The target was a bacterial XRE family transcriptional regulator, possibly a single domain of it.

Target sequence: MKLYGYRGKSNISGLRIRQARVKRKFSQEDLAKKLQLIGLDITQKTISNIENGNRIVPDYELQFYAKVLQVGILWLLGMTDDKS

Starting antibody Fv, numbered sequentially along each chain: VH: DVQLQESGPSLVKPSQTLSLTCSVTGDSKSNSVKSWIRKFPGNRLEYMGYVFYDGDSGYNPSLKSRISITRDTSKNQYYLDLNSVTTEDTATYYCANGAFRYWGQGTLVTVSA VL: DIVLTQSPATLSVTPGNSVSLSCRASQSVSIFFHWYQQKSHESPRLLIKYSTILVSGIPSRFSGSGSGTDFTLSINSVETEDFGMYFCQQSYSDLATFGGGTKLEIK

All structures and binding effects described here were computed, not measured.

The first variant, VH Tyr50Glu, produced weaker predicted binding than the start. In CDR-H2, both side chains lay against target Leu37, but with glutamate, nearby VH Phe52 lost its contact with target Gln36. A carboxylate was probably costly to bury at this spot. The starting Fv remained the working design.

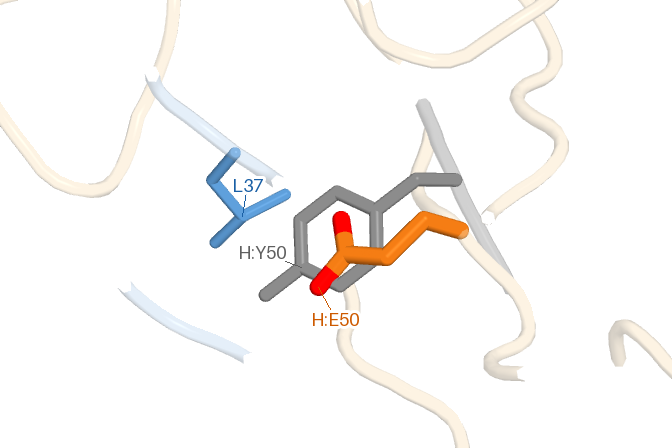
VH Tyr50Glu beside target Leu37, with the old side chain gray, the new one orange and the target blue. Dashes in these pictures mark polar contacts in a single prediction; the text goes by what most predictions agree on, which may be fewer bonds.

Under VH Val33Leu + VH Tyr50Met, the modelled interaction was essentially unaffected, and neither mutation was kept. Methionine preserved the contact with target Leu37, while VH residue 33, in CDR-H1, traded that leucine for packing and a backbone hydrogen bond with target Gln36. Elsewhere, a hydrogen bond to target Gln63 appeared and one to the target Ile38 backbone vanished, so gains and losses may have cancelled.

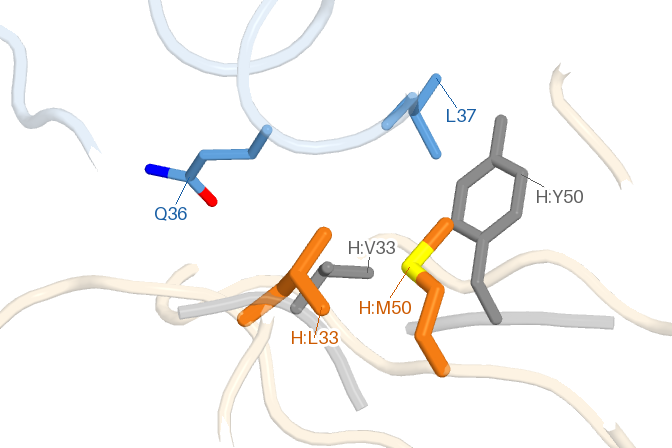
VH Val33Leu + VH Tyr50Met with target Gln36 and Leu37.

Adding VH Ser32Tyr + VL Phe32Ala + VL Ser91Phe made no appreciable difference to predicted binding. Alanine in CDR-L1 gave up the ring's packing against target Ile38, Phe64 and Lys67. However, the new CDR-L3 phenylalanine covered target Ile38 and Gly39, and the CDR-H1 tyrosine reached target Asp41 and Thr43. The added rings perhaps compensated for the missing one. The working design was unchanged.

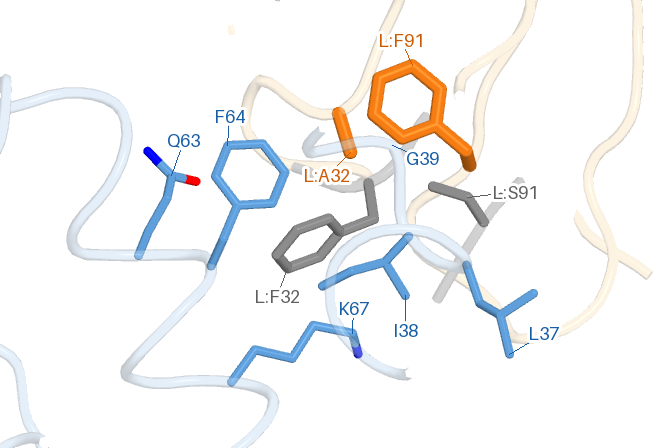
VL Phe32Ala + VL Ser91Phe with target Ile38, Gly39, Phe64 and Lys67.

VH Ser32Asn + VH Phe52Thr + VH Ala99Tyr was predicted to be strongly affinity-reducing and was discarded. VH Phe52 had spanned target Lys33, Gln36 and Leu37 along a helix, whereas threonine reached only the lysine. The CDR-H3 tyrosine met target Asp41, and the binding pose moved. Losing the ring was a plausible cause, although the three mutations could not be separated.

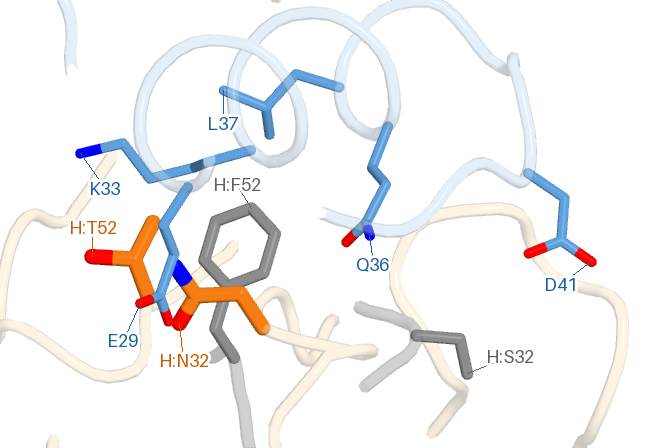
VH Phe52Thr + VH Ser32Asn with target Glu29, Lys33, Gln36 and Leu37.

As a result of VL Ser51Ala, computed affinity was neither gained nor lost. Neither residue at this CDR-L2 position made a consistent contact with the target, so the hydroxyl seemed dispensable. The mutation was not retained.

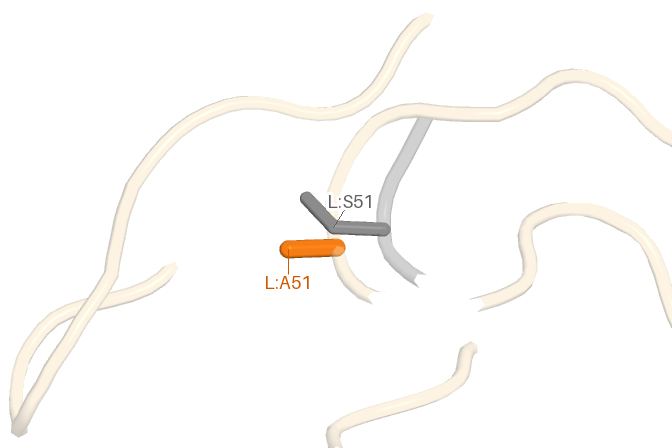
VL Ser51Ala, with no target residue near enough to draw.

With VH Tyr50Gln + VH Phe52Tyr + VL Ser91Val, predicted binding held steady, and the working design stood. The glutamine still rested on target Leu37. The tyrosine packed against only target Lys33, but VH Val33 picked up target Gln36. VL residue 91 merely grazed target Ile38 before and after. In this combination, an uncharged replacement at VH 50 and another aromatic at VH 52 appeared tolerable.

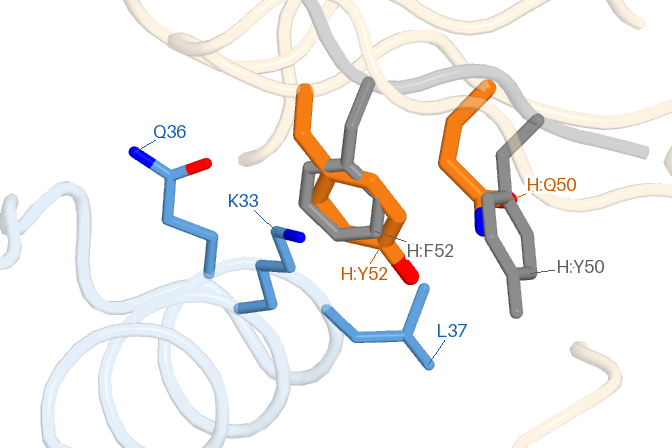
VH Phe52Tyr + VH Tyr50Gln with target Lys33, Gln36 and Leu37.

VH Asn31His + VL Phe32Val produced roughly unaltered binding in the model and was set aside. The CDR-H1 histidine packed against and hydrogen-bonded to target Glu29. The smaller valine kept the hydrophobic contacts with target Ile38 and Phe64 but fell short of target Lys67. The pose also shifted and other contacts rearranged, so an even outcome did not mean an identical interface.

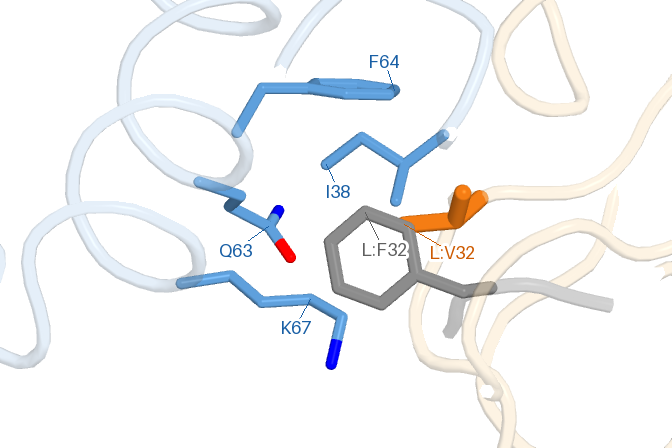
VL Phe32Val with target Ile38, Gln63, Phe64 and Lys67.

Under VH Phe52Ile, interaction with the target was predicted to be heavily disfavoured, so phenylalanine stayed. The variant could not be placed reliably on the target, leaving no new contacts to interpret. Since isoleucine is also hydrophobic, the result suggested that the surface formed by target Lys33, Gln36 and Leu37 suited a flat ring better than a branched chain.

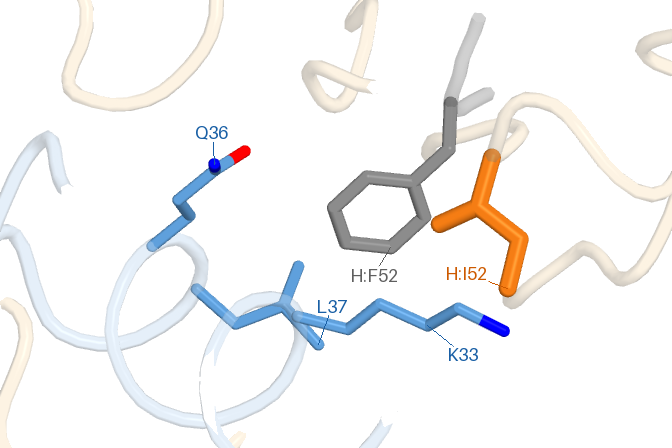
VH Phe52Ile with target Lys33, Gln36 and Leu37.

Adding VL Tyr92Ser left expected binding about the same, and it was not carried forward. This CDR-L3 residue kept its backbone hydrogen bond to target Lys67, while a further hydrogen bond replaced the ring's packing against that lysine. A backbone contact can survive a change of side chain, which may explain the tolerance.

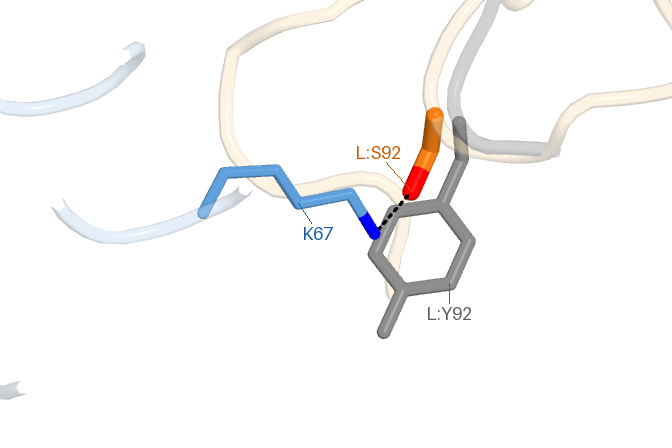
VL Tyr92Ser with target Lys67.

VL Asp94Glu was classed as affinity-enhancing by the prediction and entered the working design. Aspartate in CDR-L3 had made no lasting target contact, but glutamate, one methylene longer, reached target Leu37. Elsewhere, VH Asn31 gained a hydrogen bond to target Glu29, VL Phe32 met target Gln63, and VL Tyr50 met target Tyr60 while losing its bond to the target Ile38 backbone. Extra reach and these adjustments probably both helped. Glutamate beside the same leucine had fared poorly at VH 50, so its effect evidently depended on where it sat.

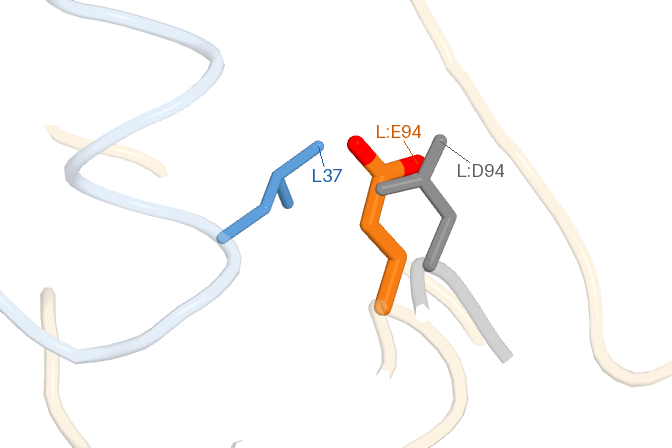
VL Asp94Glu with target Leu37.

As a result of VH Lys29Asn + VL Ile53Met, predicted affinity rose, and both mutations were kept. In CDR-H1, lysine had formed a salt bridge with target Asp41 and leaned on target Thr43, whereas asparagine only brushed the threonine. In CDR-L2, methionine lay against target Tyr60, as isoleucine had. VH Asn31 also lost its bond to target Glu29. These contacts did not explain the improvement, and neither mutation could be credited alone.

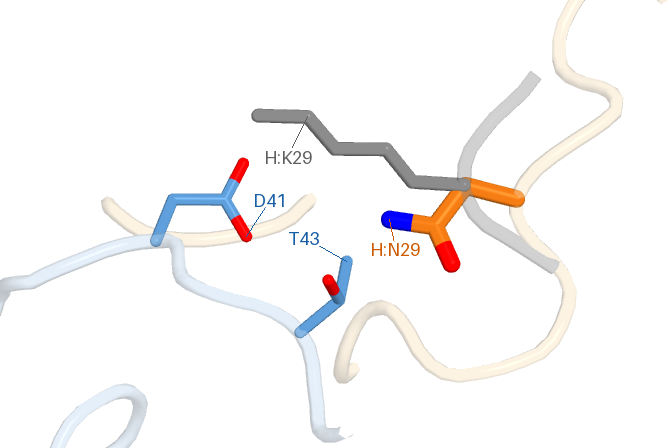
VH Lys29Asn with target Asp41 and Thr43.

With VH Phe52Ser + VL Ser30Gln + VL Tyr50Phe, modelled binding deteriorated, and the variant was dropped. Serine at VH 52 no longer reached target Leu37, and the salt bridge from VH Asp54 to target Lys33 disappeared. Glutamine in CDR-L1 forfeited the hydrogen bond to target Gln63. Lacking a hydroxyl, the CDR-L2 phenylalanine lost the bond to the target Gly39 backbone, though it packed against target Ile38, Gly39, Leu40 and Phe64. Any of these losses could have contributed.

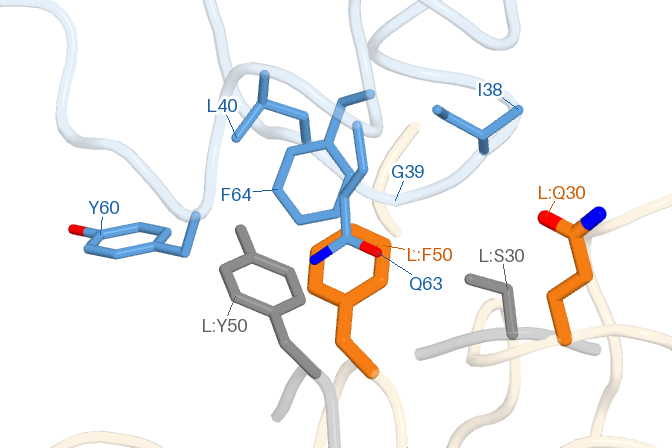
VL Tyr50Phe + VL Ser30Gln with target Ile38, Gly39, Leu40, Tyr60, Gln63 and Phe64.

VH Phe52Ile, now made in the updated working design, produced far weaker predicted binding and was rejected. Isoleucine held on to target Lys33 but lost target Leu37. VH Val33 gained contacts with target Lys33, Gln36 and Leu37, without rescuing the variant. This single mutation strengthened the inference that aliphatic packing could not replace the ring.

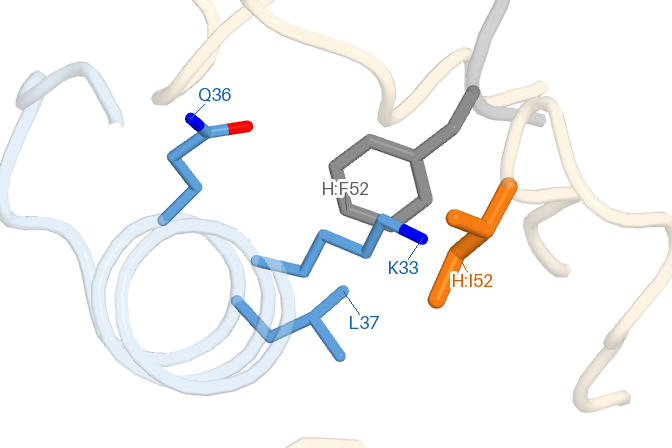
VH Phe52Ile beside target Lys33, Gln36 and Leu37.

Under VL Ser91Val, the computed interaction was disfavoured, and serine was retained. By this stage, serine both touched target Ile38 and hydrogen-bonded to its backbone. Valine had no hydroxyl to offer and made only glancing contact, and VL Ser30 also lost its bond to target Gln63. Valine and phenylalanine had been tolerated here earlier, possibly because the serine bond had not yet formed, or because accompanying mutations masked the cost.

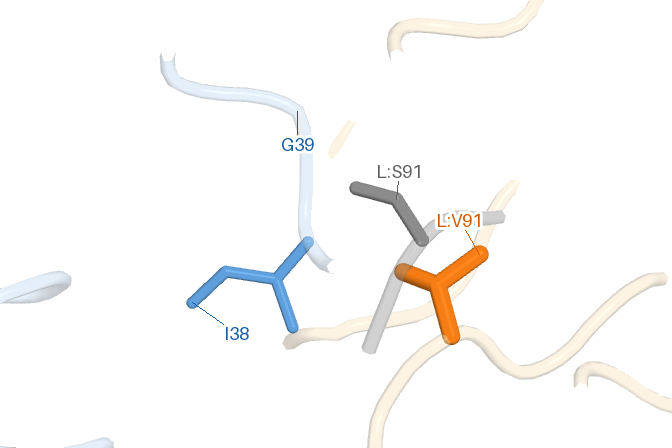
VL Ser91Val with target Ile38 and Gly39.

Adding VH Asn31Lys + VH Ala99Pro + VL Phe32Met made predicted binding tighter, and all three were adopted. In CDR-H3, proline extended alanine's contact with target Gly39 to include target Gln36 and Asp41. Methionine preserved packing with target Gln63, Phe64 and Lys67 and added target Ile38. Lysine, like asparagine, only skimmed target Glu29 and Gln36, while VH Tyr53 gained packing and a hydrogen bond with that glutamate. A compact proline and a flexible methionine plausibly fitted the surface more closely, but no mutation was tested separately.

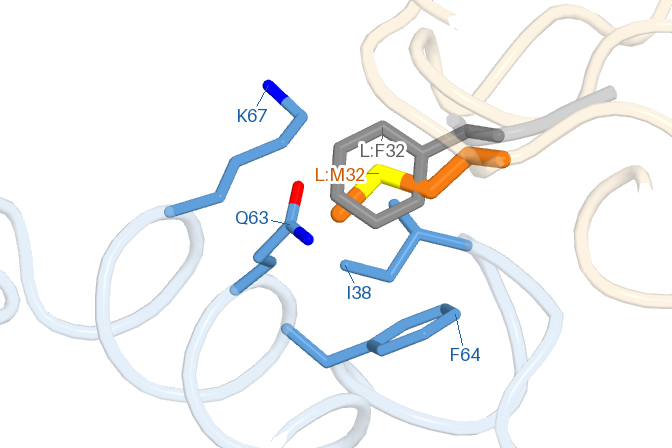
VL Phe32Met with target Ile38, Gln63, Phe64 and Lys67.

The best design overall thus carried VH Lys29Asn + VH Asn31Lys + VH Ala99Pro + VL Phe32Met + VL Ile53Met + VL Asp94Glu. It was predicted to bind far better than the start, with a confidently modelled interface.

Final sequence: VH: DVQLQESGPSLVKPSQTLSLTCSVTGDSNSKSVKSWIRKFPGNRLEYMGYVFYDGDSGYNPSLKSRISITRDTSKNQYYLDLNSVTTEDTATYYCANGPFRYWGQGTLVTVSA VL: DIVLTQSPATLSVTPGNSVSLSCRASQSVSIMFHWYQQKSHESPRLLIKYSTMLVSGIPSRFSGSGSGTDFTLSINSVETEDFGMYFCQQSYSELATFGGGTKLEIK

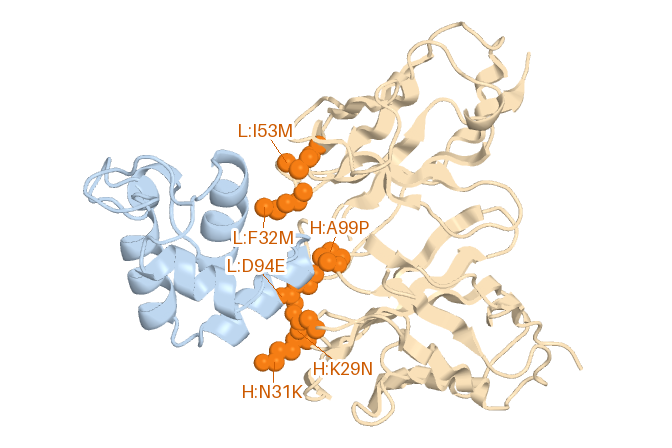
The whole final complex, with the target pale blue, the binder pale orange and side chains that differ from the start as orange spheres.

Against the target helix bearing Lys33 and Leu37, the predictions favoured an aromatic ring at VH 52, an uncharged residue at VH 50 and the reach of glutamate at VL 94. VH Asp54 and VH Asp56 paired with target Lys33, and VH Tyr53 bonded to target Glu29. The target backbone at Ile38 and Gly39 appeared to suit the hydroxyls of VL Ser91 and VL Tyr50, with VH Pro99 packing alongside. The target helix from Tyr60 to Lys67 was covered by hydrophobic side chains at VL 31, 32 and 53, supported by hydrogen bonds from VL Ser30 and the VL 92 backbone.

The predictions argued most clearly against isoleucine at VH 52, and less directly against serine or threonine there. They also disfavoured glutamate at VH 50, and valine at VL 91 once serine had engaged the target backbone.